The starting design is a helical minibinder of 84 residues, set against a CRM domain-containing protein from a Gammaproteobacteria bacterium.

The target sequence is: MHLSNADKKRFRTIGHKLNPVVIIAQKGLTENIRKEIERALTKQEVIKIKLITCSREDKKAMTEFICGKFGAQCIQSIGHMILLYRSSQKAEPRSS

The starting binder sequence is: SPLEEYLELERRQENLMFEFFLRLEDRFPDLDDEDLEEAVEEIGRRLRRLGVVGPEELREVGEEFFEEAVERLAELAAAKAAAQ

Co-folded model of the target and the binder:
């Protein structure tokens, strides 16, 4: 999963205008939130998540956890918002 | 409600900081993302410390802090160019 600097800039421009698909707070990454994130990443390569944590350390740790769980890359982290990118490059060939 | 008003003000600040990042990225294409993000986060921290809550005040004070960030980043960009 390699995202060029030019692609990062393009996806940030797209992401700026997005509304967050979920808000993650004290309950963390609940099963319902997990399902919504997966659905969103299946439909779009870039999504925005609002992440409410007690500290910058907690935000960083939760961001890394989310990225690992969904196979996504954080391409911007400002305030309570993060932008996640996941390539649709592994899309199935239409051979069958 | 006071909670809804707080969340709306928070959203306005987050949107402004995303806008500032994009403007800094366009203006300083050779600076690292980390430098740009740190500059934007500092603007946000200063706005929160001053308790800026009105939408017009948020824009006006935010733009002042943005211009200060541009000055500092311009010095960083010039230093990197001179080192090449």
């Amino acid at each position: 999963m390699h995202l060029s600097n030019a692609d990062k800039k393009r996806f940030r421009t797209i992401g700026h205008k997005l509304n967050p698909v979920v808000i993650i707070a004290q309950k963390g990454l609940t099963e319902n939130i997990r399902k919504e994130i997966e659905r969103a990443l299946t439909k779009q390569e870039v999504i925005k998540i609002k992440l409410i944590t007690c500290s910058r350390e907690d935000k960083k740790a939760m961001t890394e956890f989310i990225c690992g769980k969904f196979g996504a890359q954080c391409i911007q982290s400002i305030g309570h918002m993060i932008l996640l990118y996941r390539s649709s490059q592994k899309a199935e060939p239409r051979s069958s | 409600s006071p909670l809804e008003e707080y969340l709306e003000l928070e959203r306005r600040q987050e949107n402004l900081m995303f806008e500032f990042f994009l403007r800094l990225e366009d203006r300083f294409p050779d600076l690292d993302d980390e430098d740009l993000e740190e500059a934007v986060e500092e603007i946000g921290r200063r706005l929160r410390r001053l308790g800026v809550v009105g939408p017009e005040e948020l824009r006006e004070v935010g733009e002042e802090f943005f211009e200060e960030a541009v000055e500092r980043l311009a010095e960083l960009a010039a230093a990197k160019a001179a080192a090449q």

All structures and changes in binding described here come from computation, and none has been measured.

The binder lays two helices against a largely basic surface. On the first, Phe18 rests against the target's His16, Lys48, Gln76, Ile78, Met81 and Leu83, while Phe21 and Leu22 both pack against target Arg12. Binder Glu10 pairs with target Lys50, and binder Glu25 with Arg12. From the second helix, Asp33 also pairs with Arg12, Val40 touches target Ile78, and Glu41 hydrogen-bonds to the backbone of target Gly79. Each mutant is compared with the parent sequence, meaning the best design up to that point.

Carrying serine in place of Phe18 and valine in place of Gly44, the binder is predicted to bind far better than the starting design. Ser18 gives up the ring's broad contacts, but stays against target His16 and now hydrogen-bonds to it. A polar group may suit this spot beside a histidine and a lysine. Position 44 has no steady target contact with either residue, though valine could firm up the second helix, so the credit cannot be divided. Both swaps enter the parent sequence.

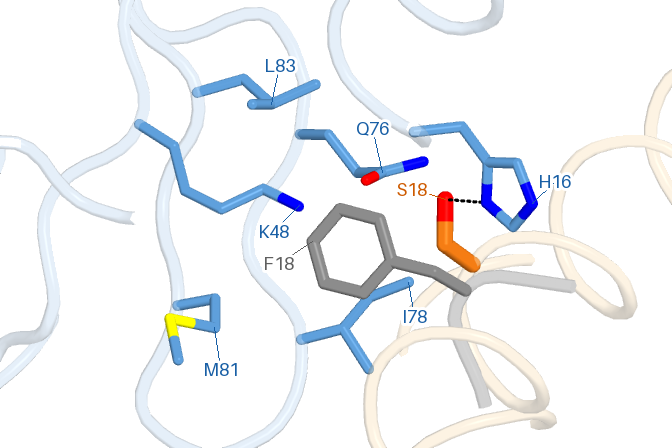
Serine (orange) in place of binder Phe18 (gray), with target residues in blue, including His16, Lys48, Ile78 and Met81. These views use one predicted model apiece and draw its polar contacts as dashes; only those that persist from model to model count as bonds in the text.

For the mutant with phenylalanine in place of Leu22 and glutamine in place of Glu38, we would expect much weaker binding than the parent's. Phe22 still meets target Arg12 but exchanges His16 for Thr13. Glu38 forms a salt bridge with target Arg56 in the parent, whereas neutral glutamine merely lies against it. Binder Asp33 also loses a bridge to target Lys8, so weaker charge pairing is a plausible cause.

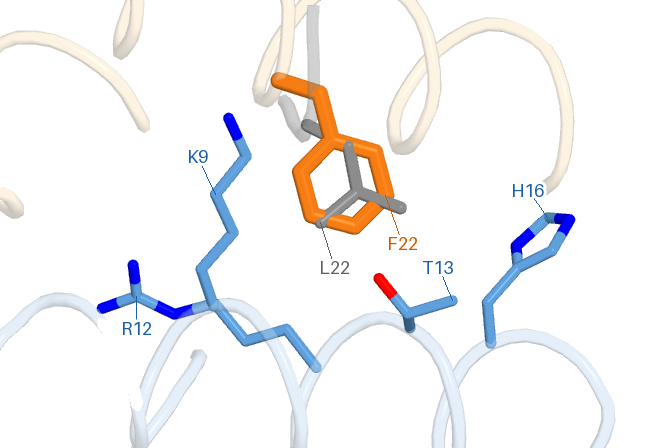
Phenylalanine in place of binder Leu22, with target Arg12, Thr13 and His16.

Swapping in aspartate for Glu14 and threonine for Ser18 is predicted to leave a far weaker binder. The parent's Glu14 lies against target Met81 and its Ser18 bonds to His16, but the mutant cannot be placed reliably, so its contacts are unknown. Both new residues are relatively poor helix formers, which may contribute.

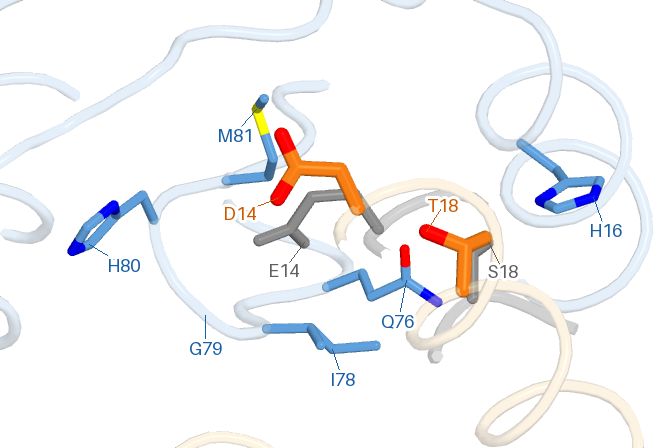
Aspartate in place of binder Glu14 and threonine in place of Ser18, with target His16, His80 and Met81.

With leucine in place of Phe21 and glutamine in place of Glu25, predicted binding is greatly impaired. Leu21 keeps target Gln76 and Ile78 but no longer reaches Arg12. Gln25 gains a hydrogen bond to Gln76 while losing the salt bridge to Arg12 and the contact with target Lys9. The arginine is thus deprived of both an aromatic neighbour and a counter-charge, which probably outweighs the new bond.

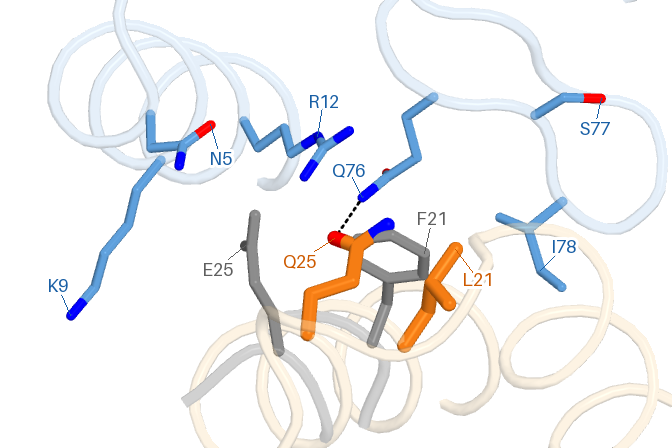
Leucine in place of binder Phe21 and glutamine in place of Glu25, with target Lys9, Arg12, Gln76 and Ile78.

For threonine in place of both Ser18 and Leu22, together with leucine in place of Val40, we would expect binding far below the parent's. The original residues contact target His16, Arg12 and Ile78, and no dependable arrangement emerges once they are changed. Threonine at 18 is common to this mutant and the earlier unplaced one, which casts suspicion on it without isolating it.

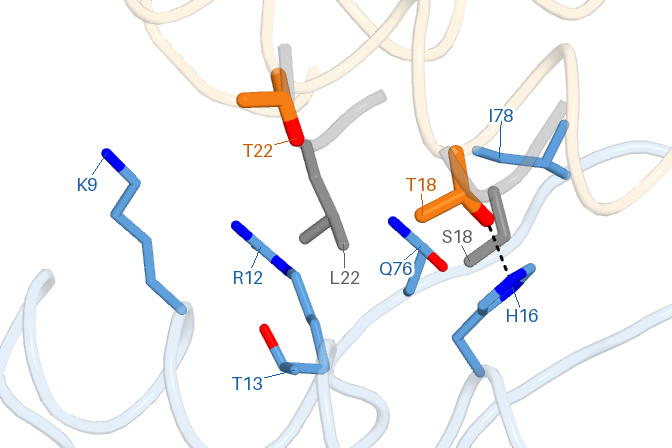
Threonine in place of binder Ser18 and Leu22, with target Arg12, His16 and Ile78.

Introducing aspartate in place of Glu25 and threonine in place of Glu37 gives a weaker binder in the prediction. Asp25 preserves the bridge to target Arg12, but the shorter chain no longer lies along Lys9 and Arg12. Thr37 loses the glutamate's hydrogen bond to the backbone of target Ser77, and binder Val40 and Glu41 come away from Ile78. Reach appears to matter as well as charge.

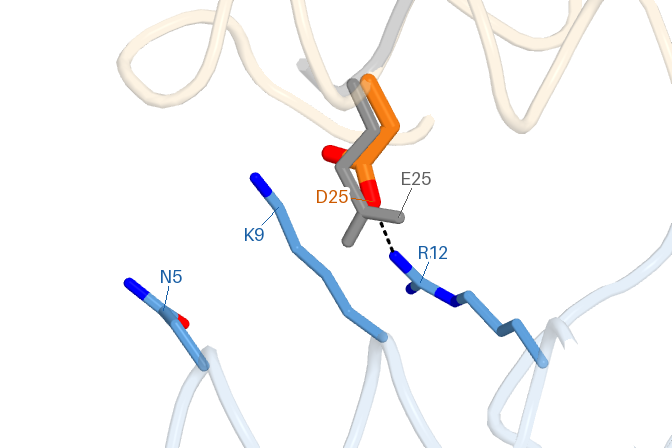
Aspartate in place of binder Glu25, with target Lys9 and Arg12.

Carrying serine in place of Asn15 and glutamate in place of Gly54, the binder is predicted to be about unchanged in binding. Either residue at 15 only grazes target His16, and loop position 54 has no lasting contact. Binder Glu37 picks up a contact with target Ile78, to no evident benefit, and the parent is retained.

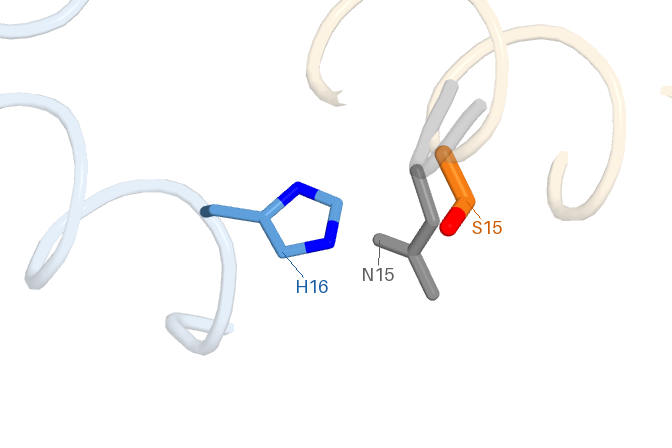
Serine in place of binder Asn15, with target His16.

For the mutant with serine in place of Asn15, leucine in place of Glu25 and alanine in place of Val40, we would expect much weaker binding. Leu25 lies against target Lys9 and Arg12 as glutamate did, but cannot form the salt bridge, and Ala40 scarcely reaches target Ile78. Since Ser15 seemed tolerated before, the lost charge and the lost hydrophobic bulk are the likelier causes.

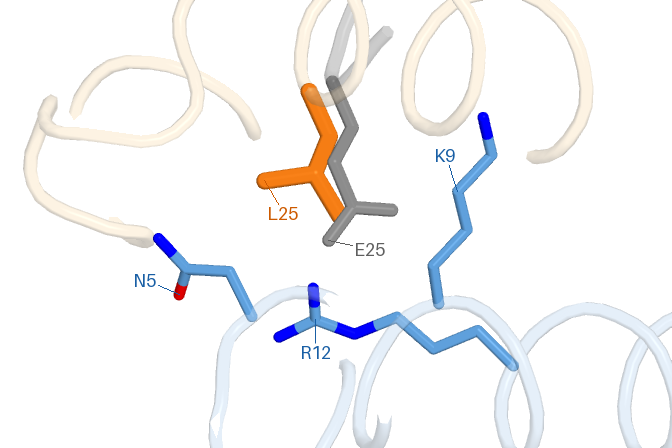
Leucine in place of binder Glu25, with target Lys9 and Arg12.

Swapping in alanine for Glu5, serine for Asn15 and leucine for Pro29 should, by the prediction, leave a stronger binder. Positions 5 and 29 stay clear of the target, and position 15 remains at the fringe of His16. Elsewhere, binder Glu14 gains a hydrogen bond to the backbone of target His80 and Glu37 gains contact with Ile78, while Glu25 loses its packing against Arg12. These shifts do not clearly explain the gain, which may arise within the binder's own fold. All three swaps are carried forward.

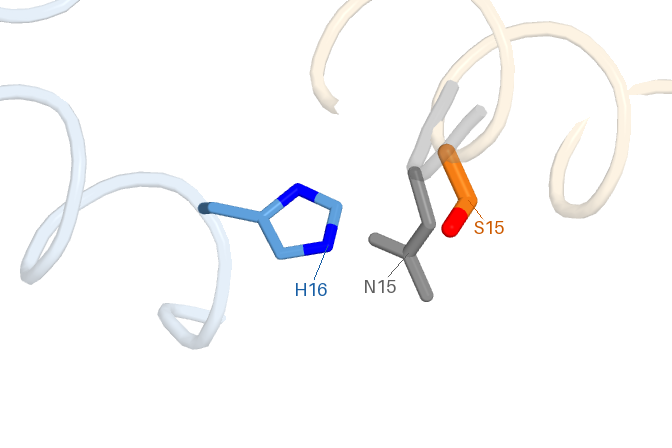
Serine in place of binder Asn15, beside target His16.

With phenylalanine in place of Glu10, leucine in place of Ser18 and glutamine in place of Glu37, the binder is far below its new parent in predicted binding. It has no trustworthy placement on the target. The swaps remove the groups that paired with target Lys50 and bonded to His16, and neutralise the one facing Ser77, so a loss of polar anchoring is a reasonable guess.

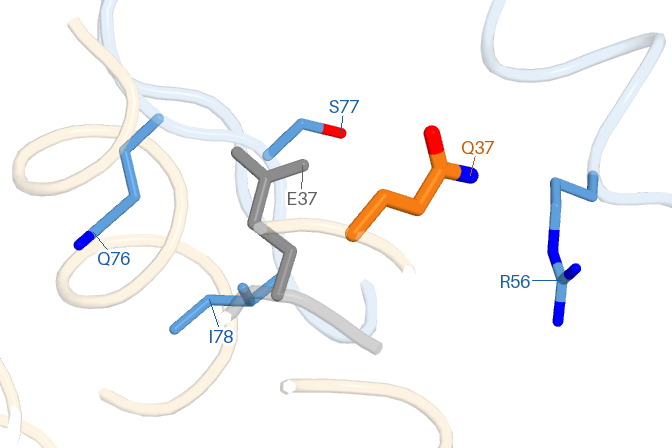
Glutamine in place of binder Glu37, overlaid on the parent's pose, with target Gln76, Ser77 and Ile78.

For methionine in place of the binder's Leu16 and glutamate in place of Ser18, we would expect stronger binding than the parent's. Glu18 keeps the serine's hydrogen bond and packing with target His16, and its longer, charged side chain adds a salt bridge to target Lys48. Neither residue at binder position 16 holds a target contact, so the bridge is the likelier explanation, though it is not tested alone. Both swaps join the parent sequence.

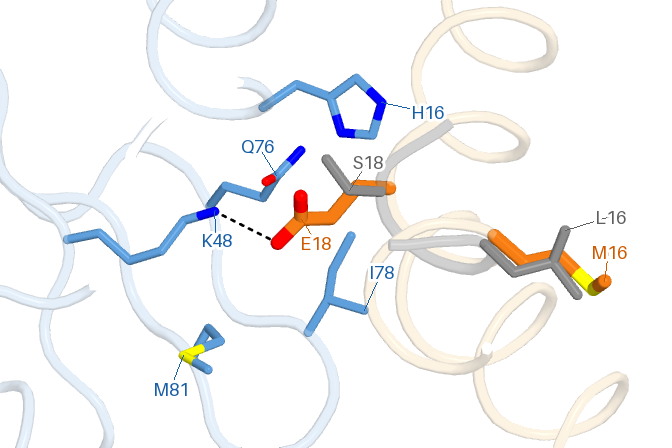
Glutamate in place of binder Ser18 and methionine in place of Leu16, with target His16 and Lys48.

Introducing arginine in place of Glu14, glutamine in place of Glu34 and aspartate in place of Glu41 is predicted to weaken binding greatly. Arg14 still lies against target Met81 but brings a positive charge close to Lys48, the partner of binder Glu18. Asp41 keeps the backbone bond to target Gly79, and position 34 remains without steady contact. Repulsion at Lys48 is the most apparent liability.

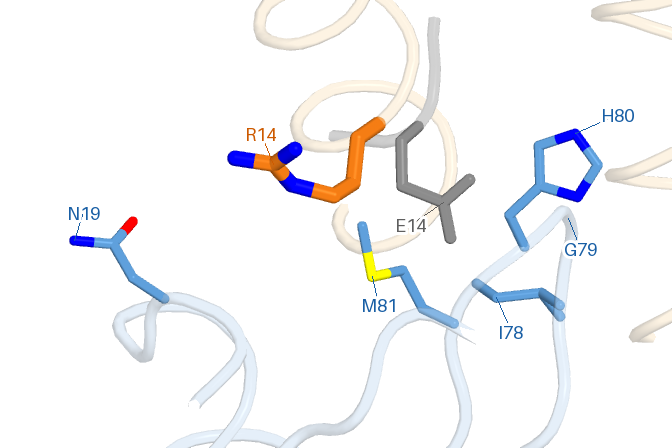
Arginine in place of binder Glu14, with target Gly79, His80 and Met81.

Carrying tyrosine in place of Asp26 and histidine in place of Glu37, the binder is much impaired in modelled binding. Asp26 forms a salt bridge with target Lys9 in the parent, whereas tyrosine only brushes Lys9 and Thr13. His37 keeps the backbone bond to target Ser77 but loses the packing against Ser77 and Ile78. Neither ring seems to make up for the acid it displaces.

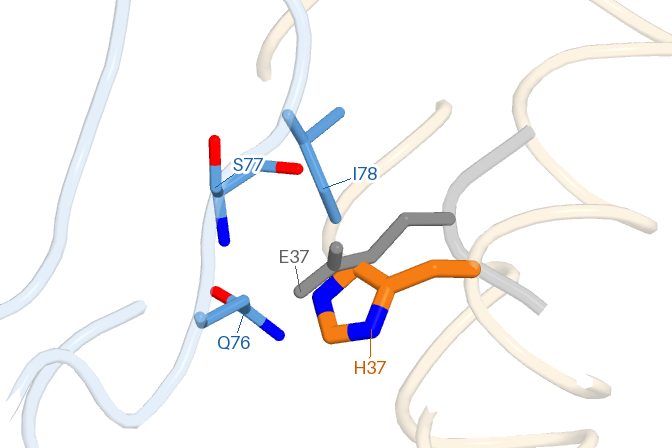
Histidine in place of binder Glu37, with target Gln76, Ser77 and Ile78.

For the mutant with serine in place of Glu14, tyrosine in place of Phe21 and glutamate in place of Asp26, we would expect far weaker binding. Tyr21 keeps the ring's contacts with target Arg12 and Ile78, but Ser14 hardly reaches Met81, and Glu26 loses the bridge to Lys9 despite having the same charge. Binder Met17 and Glu37 also leave Ile78. Geometry at 26 may be part of the cause, since the longer acid does not reproduce the pairing.

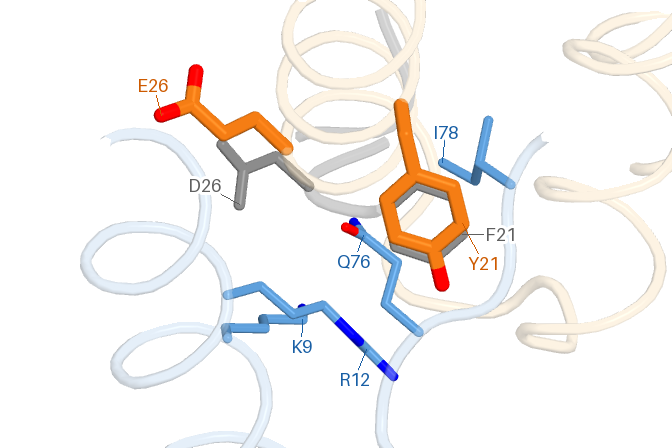
Tyrosine in place of binder Phe21 and glutamate in place of Asp26, with target Lys9, Arg12 and Ile78.

Swapping in tyrosine for Met17, aspartate for Glu18 and methionine for Arg45 leaves a much weaker binder, according to the prediction. Tyr17 meets target Ile78 as methionine did. Asp18 still touches His16 but forms neither the hydrogen bond nor the bridge to target Lys48, presumably for lack of length. Met45 removes a positive charge from beside target Arg56, yet binder Glu38 loses its bridge to that residue. A new bond from binder Arg48 to target His80 does not compensate.

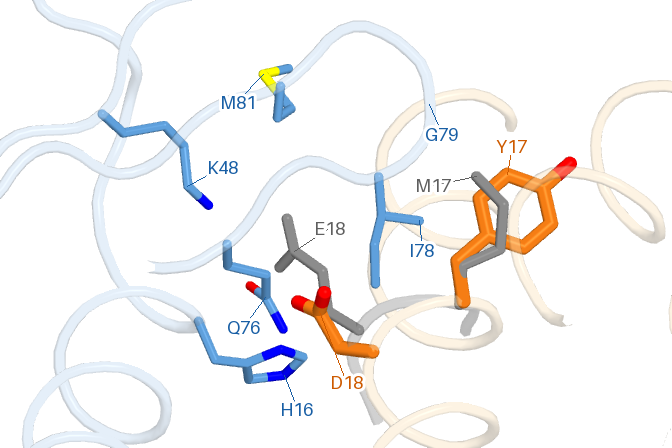
Aspartate in place of binder Glu18 and tyrosine in place of Met17, with target His16, Lys48 and Ile78.

With lysine in place of Phe21 and methionine in place of Arg45, the binder falls far short of the parent in predicted binding. Lys21 stays on target Ile78 but leaves Arg12 and bonds to the backbone of Ser77, while binder Glu37 loses its own bond there. The bridge from binder Asp33 to Arg12 also disappears. Met45 again removes the like charge near target Arg56, but any relief appears to be outweighed.

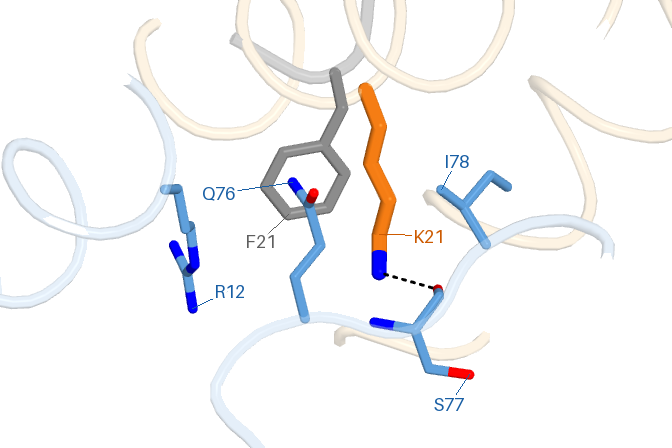
Lysine in place of binder Phe21, with target Arg12, Ser77 and Ile78.

For glutamine in place of Glu37 and aspartate in place of Glu38, we would expect binding to be much weaker than the parent's. Gln37 retains the backbone bond to target Ser77 but no longer packs against Ser77 or Ile78, and Asp38 still pairs with target Arg56. The lost packing and charge at 37 may matter, though the visible change is small for so large a drop.

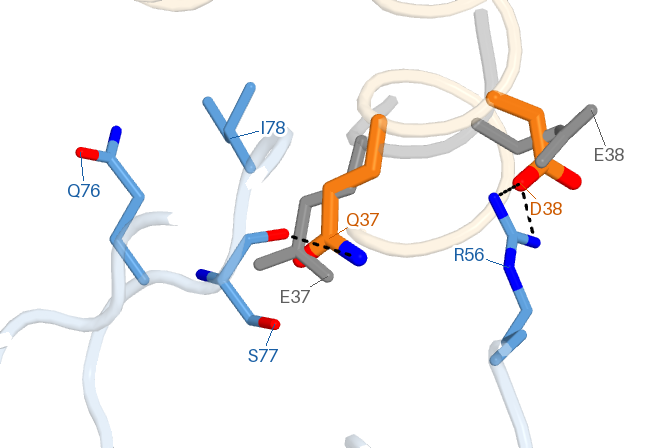
Glutamine in place of binder Glu37 and aspartate in place of Glu38, with target Arg56, Ser77 and Ile78.

Introducing aspartate in place of Glu38 and lysine in place of Arg45 is predicted to give a far weaker binder. Asp38 keeps the bridge to target Arg56, Lys45 no longer sits close to that residue, and binder Glu34 gains a bridge to it. The contacts do not account for the result. Asp38 recurs from the previous mutant, which hints that the shorter acid is unfavourable even with its pairing intact.

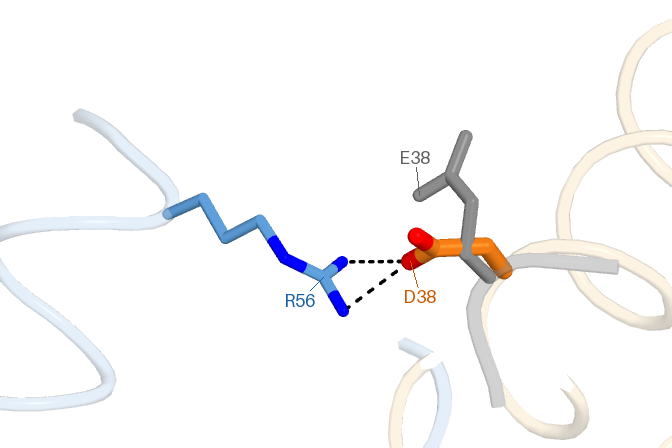
Aspartate in place of binder Glu38, with target Arg56.

The best design overall is therefore the parent sequence carrying Ala5, Ser15, Met16, Glu18, Leu29 and Val44. It is predicted to bind far better than the starting design, and its interface is modelled with confidence.

Its sequence is: SPLEAYLELERRQESMMEEFFLRLEDRFLDLDDEDLEEAVEEIVRRLRRLGVVGPEELREVGEEFFEEAVERLAELAAAKAAAQ

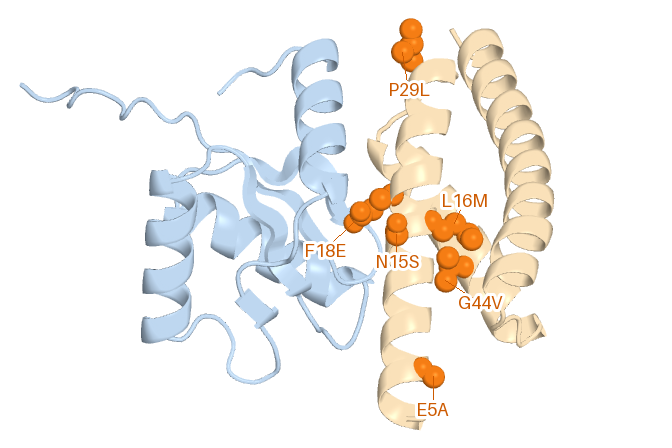
The final complex, with the target pale blue, the binder pale orange and side chains that differ from the start as orange spheres.

The predictions favour a binder that meets this target's basic residues with acids of suitable length. Glutamate at 18 reaches both target His16 and Lys48. Binder Glu10 pairs with Lys50, Glu25 and Asp33 with Arg12, Asp26 with Lys9, and Glu38 with Arg56. Binder Glu37 and Glu41 bond to the target backbone at Ser77 and Gly79, and Glu14 lies along Met81. Among these polar contacts, the favoured design keeps a hydrophobic patch, with Met17, Phe21 and Val40 around target Ile78, and Phe21 and Leu22 against Arg12.

Because the swaps always come in groups, the cautions are inferences. The predictions disfavour neutralising the interface acids, shortening the glutamates at 18, 25 or 38, lengthening Asp26, and bringing positive charge near target Lys48. They also disfavour threonine or a large hydrophobic residue at 18, and any of the tested replacements for Phe21. Binder Arg45 remains close to target Arg56, but no mutant that removes this apparent repulsion is predicted to bind better.